# A minibinder against a Kribbella ArsR family regulator

The starting design is a helical, 66-residue minibinder that rests mainly through its first two helices on an ArsR family transcriptional regulator from Kribbella. All structures and changes in binding here are computed predictions, unconfirmed by measurement.

Target: MSKPAMIHVTYIETTPEKLWEALTSGAFTQLYWFGRRIESDWTVGSPVRFYDSADDSLTDSGEVLLYDEPKTLAYTFKNEFLEARADEAPGRVTFTIEPAGKNVVKLQVVHDEIAEDTVEGWRNGWAPILANLKTYLETNRTLEITFS

Starting design: LNNFLYFLMMPMPPKMLQVLLMIAKARKKGKKSKKAAKAMRKFTPAQRERIRRALEEYERQEREEQ

Co-folded model of the target and the binder:
């Protein structure tokens, strides 16, 4: 009886505070999240919105569930422009940050409240984003990924 | 359910993904989309190549679900 979830764990050479800023500031998310700019008032119950930085179109939205800076961030997440997904319930995304050595943090990302047959798709979507986040925090550069 | 849509949506701009889906829908009917062809000409060569590659994978996954 396991509930479907995408889980990703990585270690990043950074501080909890820098990682928190990268997760919550649209100036940073647009760099590593392939042009997706996050916006929120960051209070529990307030909206979370993602915009495409090229044309400011709304791509995804949700609601802040938890804002425990710099330890735990959670919000709901739903695509806002694809007809095939219009009836899909929002999933839940949880970021957990733990110190893991001198200038090293452990980041866990859990995306749950999703259908079992969507887990692989979500994993494949998160993988390049989280790789790019790590690269950005460690090098100030982003990856040039060829998607195939 | 085509799981490639979850992958494509996160890293691809909505306008590019929408054009990809218009092309795929038309091809399923054995047709070409004039609207998608017009939109493709507005993209850069790099953007068009990105759409072409993603479309091949999207259509491959559609066949595997059947």
């Amino acid at each position: 009886m396991s509930k479907p979830a995408m889980i990703h764990v990585t270690y990043i050479e950074t501080t909890p505070e820098k990682l928190w800023e990268a997760l919550t500031s649209g100036a940073f998310t647009q760099l590593y999240w392939f042009g997706r700019r996050i916006e929120s008032d960051w209070t529990v119950g307030s909206p979370v919105r993602f915009y495409d930085s090229a044309d400011d179109s709304l791509t995804d939205s949700g609601e802040v569930l938890l804002y425990d800076e710099p330890k735990t961030l959670a919000y709901t997440f739903k695509n806002e422009f694809l007809e095939a997904r219009a009836d899909e319930a929002p999933g839940r995304v949880t970021f957990t940050i733990e110190p893991a050595g001198k200038n090293v943090v452990k980041l866990q990302v859990v995306h749950d409240e999703i259908a079992e047959d969507t887990v692989e798709g979500w994993r494949n979507g998160w993988a390049p984003i989280l790789a790019n986040l790590k690269t950005y925090l460690e090098t100030n550069r982003t990856l040039e990924i060829t998607f195939s | 359910l085509n799981n490639f849509l979850y992958f494509l949506m996160m890293p691809m701009p909505p306008k590019m993904l929408q054009v990809l889906l218009m092309i795929a829908k038309a091809r399923k009917k054995g047709k070409k989309s004039k609207k998608a062809a017009k939109a493709m000409r507005k993209f850069t060569p790099a953007q068009r190549e990105r759409i072409r590659r993603a479309l091949e994978e999207y259509e491959r996954q559609e066949r595997e679900e059947q």

On binder helix 1, Y6 hydrogen-bonds to target E88, F7 lies against target N124, P128 and F147, and M10 reaches among target F77, W122, G125, W126 and I129. The backbones of binder M9 and M12 hydrogen-bond to target R36. On helix 2, P14 and L17 meet target F81, while K15 forms a salt bridge with target D55. Helix 4 touches the target's tail at F147 and S148.

Each round makes one or more replacements in the incumbent, the best binder design so far.

## Helix 1 and the turn into helix 2

Round 1 combines F4R and M12E. F4 only grazes target S148, and M12 engages target R36 through its backbone. Predicted affinity is about the same, and the starting design stays. The pose shifts: R4 has no lasting contact, while E12 keeps the backbone bond and reaches target F147. Binder N3 loses its bond to target D117, so gains and losses may cancel.

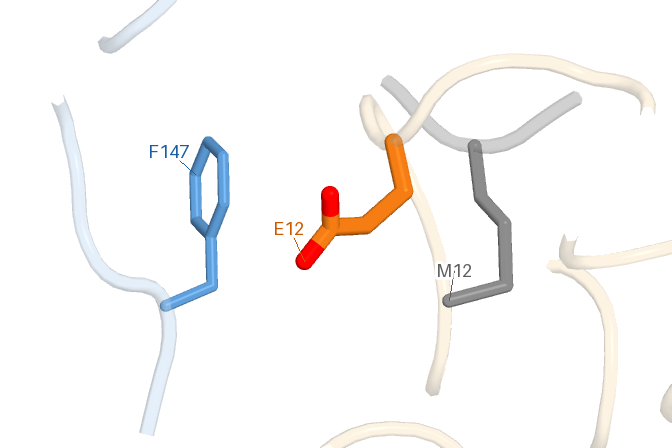
M12E beside target F147, with the old side chain in gray, the new one in orange and the target in blue. These views use one predicted model apiece and draw its polar contacts as dashes; the text counts only contacts that most of the models share.

Round 2 makes P11I, where proline rests against target F34 and F147. The modelled interaction gets much stronger, and this design becomes the incumbent. Isoleucine keeps both partners and adds target I129, while binder N3 and Q18 gain hydrogen bonds to the backbones of target G121 and F81. A branched side chain probably suits this hydrophobic patch, and removing proline may also let the end of the helix settle.

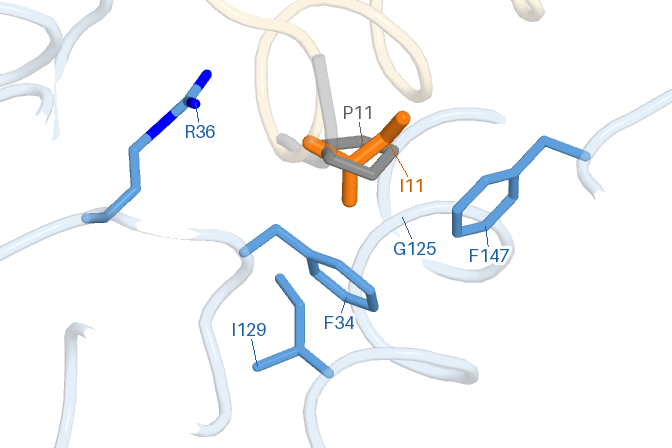
P11I among target F34, I129 and F147.

Round 3 tries L17W, at a leucine lying on target F81 and L82. Predicted affinity falls sharply, so leucine stays. Tryptophan touches the same residues, but binder Q18 loses its hydrogen bond to target F81. The large ring may disturb how helix 2 sits on this loop.

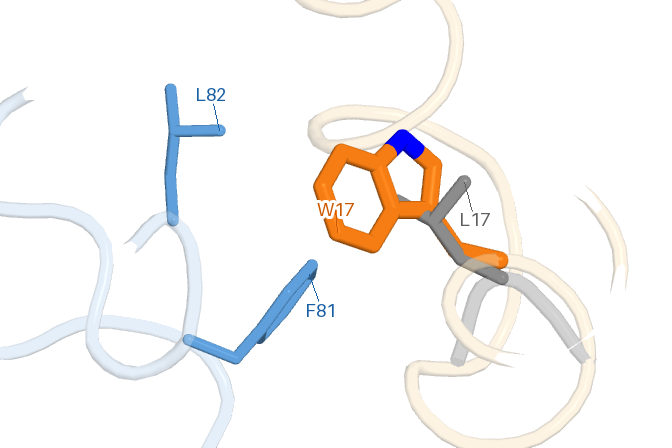
L17W against target F81 and L82.

## The contact face of helix 1

Round 4 pairs F7R with M10Y. In the incumbent, F7 covers target N124, G125, P128 and F147, and M10 sits among target W122, G125, W126 and I129. The modelled interface deteriorates greatly, and both are dropped. R7 retains only target P128, while Y10 gains target F77 and a backbone bond to R36 but leaves W126. Lost packing at position 7 or crowding at position 10 could each be responsible.

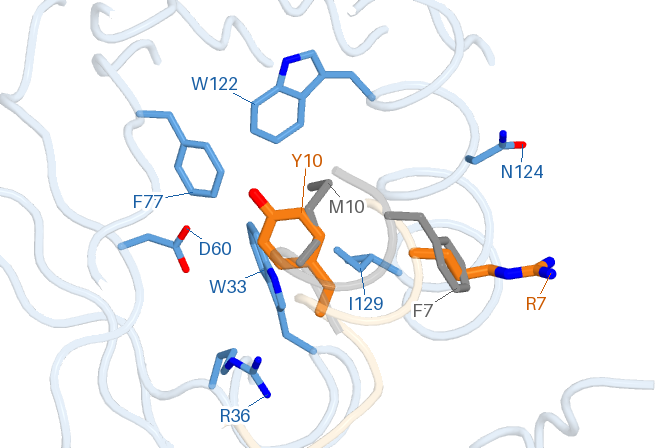
M10Y and F7R, with target R36, F77, W122, N124 and I129.

Round 5 introduces F4Y and, on helix 4, Q61H. Neither old residue holds a steady contact with the target. The pair is expected to help, and both enter the incumbent. Y4 merely brushes target S148 and H61 finds no lasting partner, so the contacts do not explain the gain.

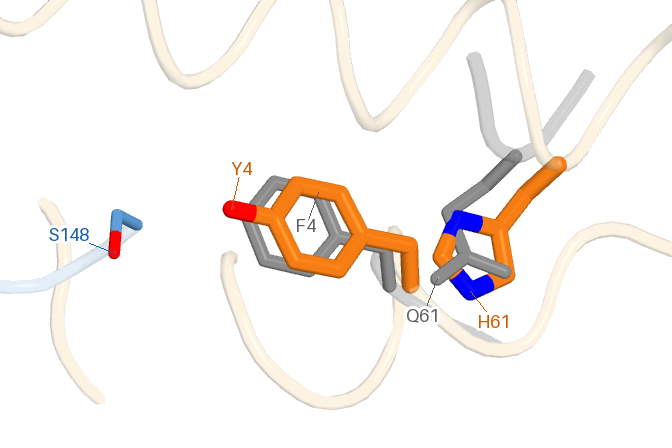
F4Y and Q61H, shown with target S148.

Round 6 tests N3R with L5Y. N3 hydrogen-bonds to the backbones of target D117 and G121, and L5 leans on target L82. This design is expected to be a much weaker binder and is set aside. R3 lies along target E120 and G121 without those bonds, while Y5 touches target L82 and R85. Losing asparagine's short polar reach is a plausible cause, though tyrosine may contribute.

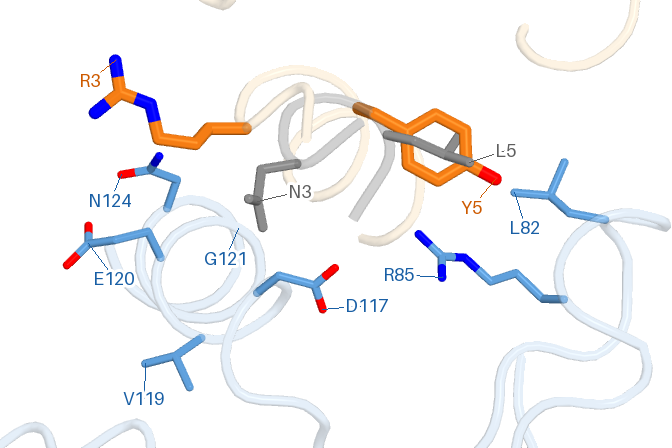
N3R and L5Y near target L82, R85, D117, E120 and G121.

## The target's tail and the hydrophobic center

Round 7 reverses charges on helix 4 with R50E and R53E. Both arginines skim target F147, and R53 also skims target T146. The modelled interaction is essentially unchanged, and the incumbent stands. E50 rests on target F147 and E53 grazes target S148. Neither charge forms a salt bridge with the target here, which may explain the indifference.

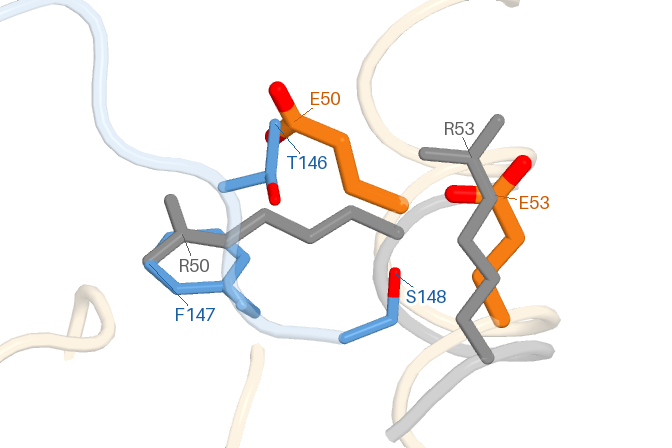
R53E and R50E beside target T146, F147 and S148.

Round 8 makes I11R, where isoleucine contacts target F34, I129 and F147. The replacement is expected to hurt and is not kept. Arginine loses target I129, and the bond from binder Y6 to target E88 and the salt bridge to target D55 also disappear. A long, charged side chain probably fits this nonpolar patch poorly.

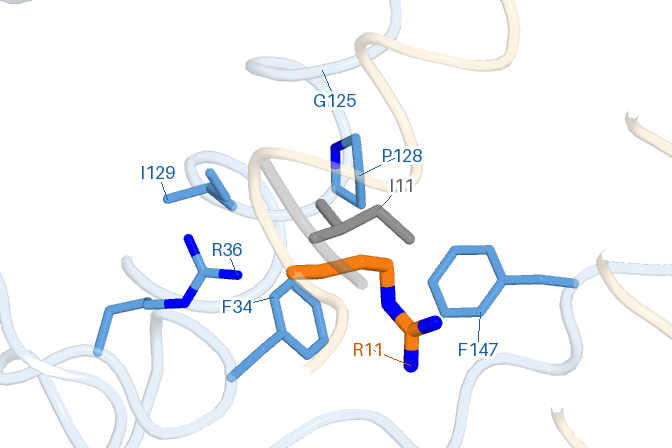
I11R among target F34, I129 and F147.

Round 9 joins M10F to P13K. M10 occupies the pocket of target W122, G125, W126 and I129, while P13 just reaches target R36. Predicted affinity holds about level, and neither is adopted. F10 trades target W126 for F77 and gains a backbone bond to R36, and K13 only brushes target R36, D52 and A54. New contacts, including some at the target's tail, may offset losses such as the bond to target E88.

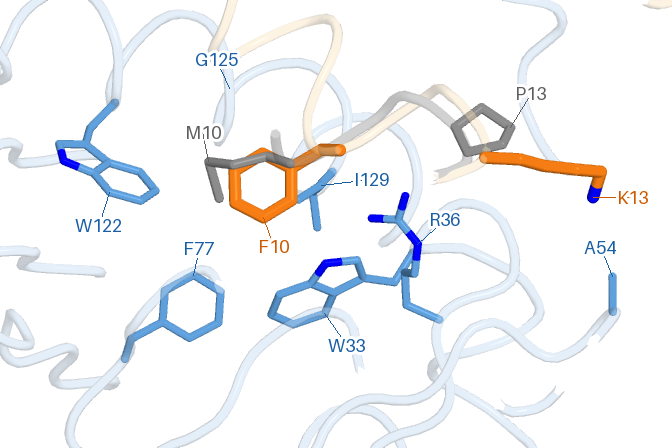
M10F and P13K with target R36, A54, F77, W122 and I129.

## The target's loops around D55 and L82

Round 10 tries L5K, at the leucine that meets target L82. The modelled interaction gets weaker, so leucine remains. Lysine still touches L82, but binder Q18 no longer packs against target F81. A charged group is likely a poorer neighbor for this hydrophobic part of the loop.

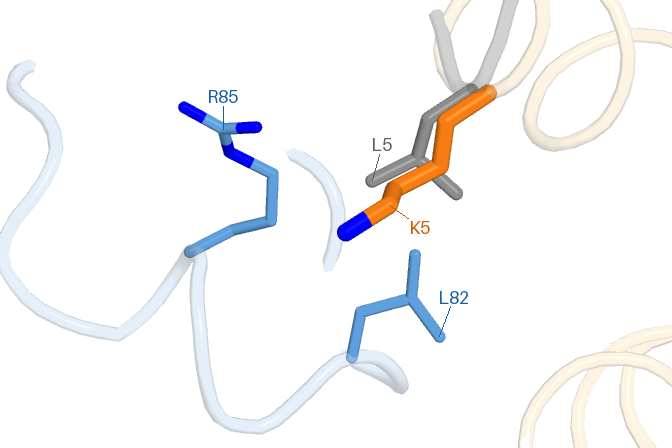
L5K next to target L82 and R85.

Round 11 combines P13W and Q18L. P13 grazes target R36, while Q18 lies against target F81 and bonds to its backbone. The pair is expected to make little difference and is left out. W13 spreads over target D52, A54 and D55, hydrogen-bonding to D55. L18 stays on target F81 but its side chain cannot form the old bond, so the effects may balance.

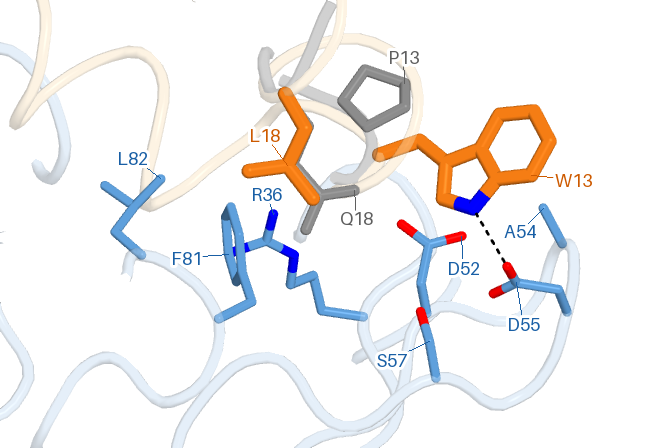
P13W and Q18L with target D52, A54, D55 and F81.

## Around target G125 and the neighboring tail

Round 12 makes F7W, where phenylalanine covers target N124, G125 and F147. Predicted affinity drops steeply, and the incumbent is retained. Tryptophan keeps these partners and even bonds to the backbone of N124, but binder N3 loses its bond to target G121 and binder L21 leaves target L82. The extra bulk may unseat the binder where a target glycine allows close approach.

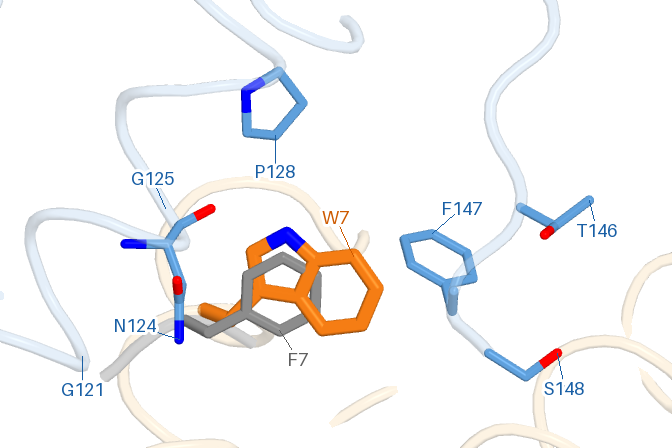
F7W against target N124, G125 and F147.

Round 13 pairs I11T with E57S. I11 contacts target F34, I129 and F147, and binder E57 rests on target S148. The modelled interface is about as good as before, and the incumbent carries on. T11 keeps only target F34, and the new serine skims the tail. Threonine's branched shape may stand in for isoleucine, or added contacts from binder N3, Y4 and F7 may compensate.

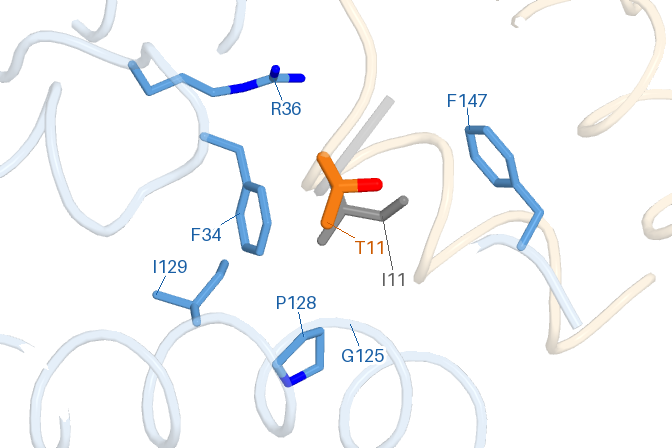
I11T with target F34, I129 and F147.

Round 14 brings together M10F and R50E. M10 sits in the pocket by target W122 and W126, and R50 lightly touches target F147. The result is expected to be a weaker binder and is discarded. F10 adds target F77 and E50 settles against F147, but helix 1 loses the bond to target E88 and packing on target L82 and N124. The ring may fit at its neighbors' expense, though this pair cannot establish that.

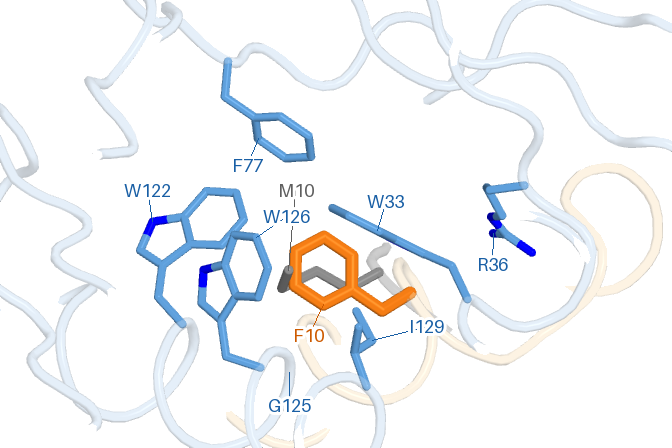
M10F among target F77, W122, W126 and I129.

Round 15 tests F7M with M12W. F7 lies on target N124, G125 and F147, and the backbone of M12 bonds to target R36. Predicted affinity rises, and both join the incumbent. M7 keeps target N124 and G125 but leaves F147, and W12 makes only the same backbone bond. Nearby, binder M10 gains target F77 and a backbone bond to R36, and binder I11 gains target P128. Flexible methionine may let the helix seat more closely, but neither replacement is tested alone.

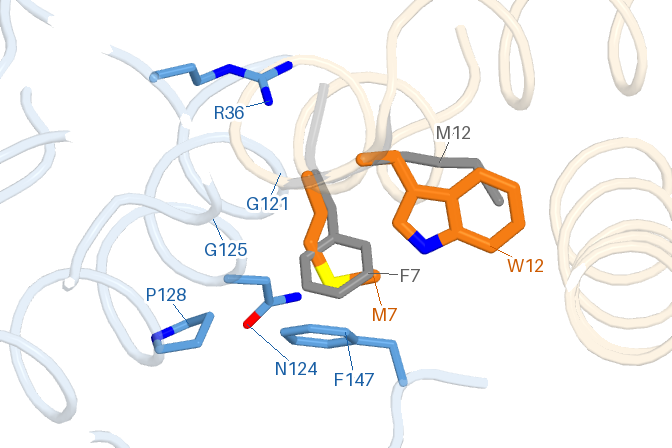
F7M and M12W with target R36, N124, G125 and F147.

## The pocket between target F77 and W126

Round 16 makes M10F alone. M10 now contacts target F77, W122, G125, W126 and I129, and its backbone hydrogen-bonds to target W33 and R36. The modelled interface deteriorates, so methionine stays. Phenylalanine keeps the packing and touches W33, but the backbone bonds vanish and binder I11 leaves target P128. A rigid ring probably adapts to this pocket less readily than methionine.

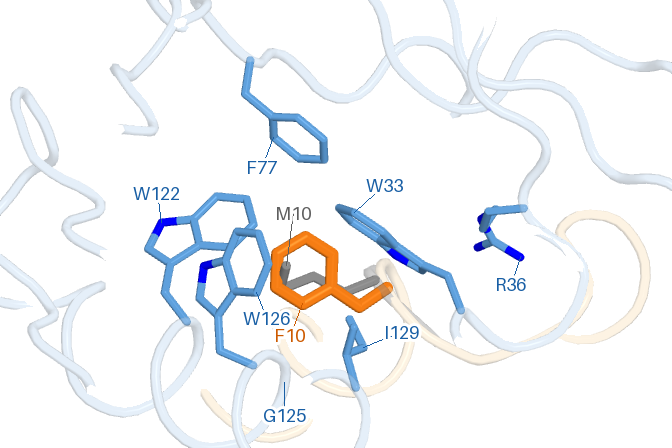
M10F with target W33, R36, F77, W122 and W126.

Round 17 makes M10Y, starting from the same methionine contacts. It is expected to hurt greatly and is not carried forward. Tyrosine keeps the pocket contacts and hydrogen-bonds to target W126, yet the backbone bonds are lost, as is the bond from binder N3 to target D117. The new bond seems too little to repay fitting a ring and a polar hydroxyl into this hydrophobic space.

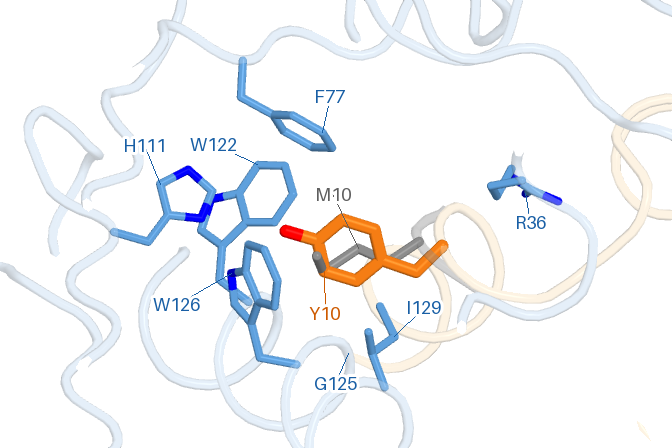
M10Y among target F77, H111, W122 and W126.

## The whole interface

The best design is the incumbent from round 15, carrying F4Y, F7M, P11I, M12W and Q61H. It is expected to be a much stronger binder than the start, and its interface is predicted with confidence.

Final design: LNNYLYMLMMIWPPKMLQVLLMIAKARKKGKKSKKAAKAMRKFTPAQRERIRRALEEYERHEREEQ

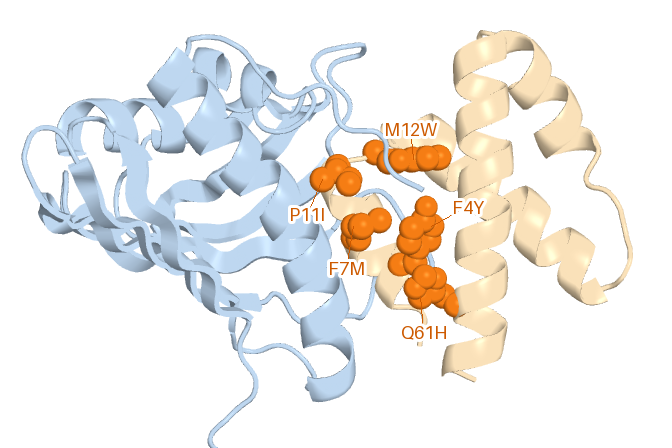
The final complex, with the target in pale blue, the binder in pale orange and side chains that differ from the start as orange spheres.

The predictions favor a helix 1 with moderately sized hydrophobic side chains. Methionine suits position 10, in the pocket by target W122 and W126. Isoleucine at 11, against target F34 and I129, gives the clearest single gain, though threonine is tolerated in a paired replacement. Position 7 takes phenylalanine or, alongside W12, methionine, and leucine suits positions 5 and 17 on the target's F81 and L82 loop.

Around this core, the favored design keeps hydrogen bonds from binder N3, Y6 and Q18, the K15 salt bridge, and backbone bonds to target W33 and R36. Binder positions 4, 12 and 13 and helix 4 appear more permissive. The predictions argue against tryptophan at 7 or 17, aromatic rings at 10 (especially tyrosine), and positive charge at 5 or 11.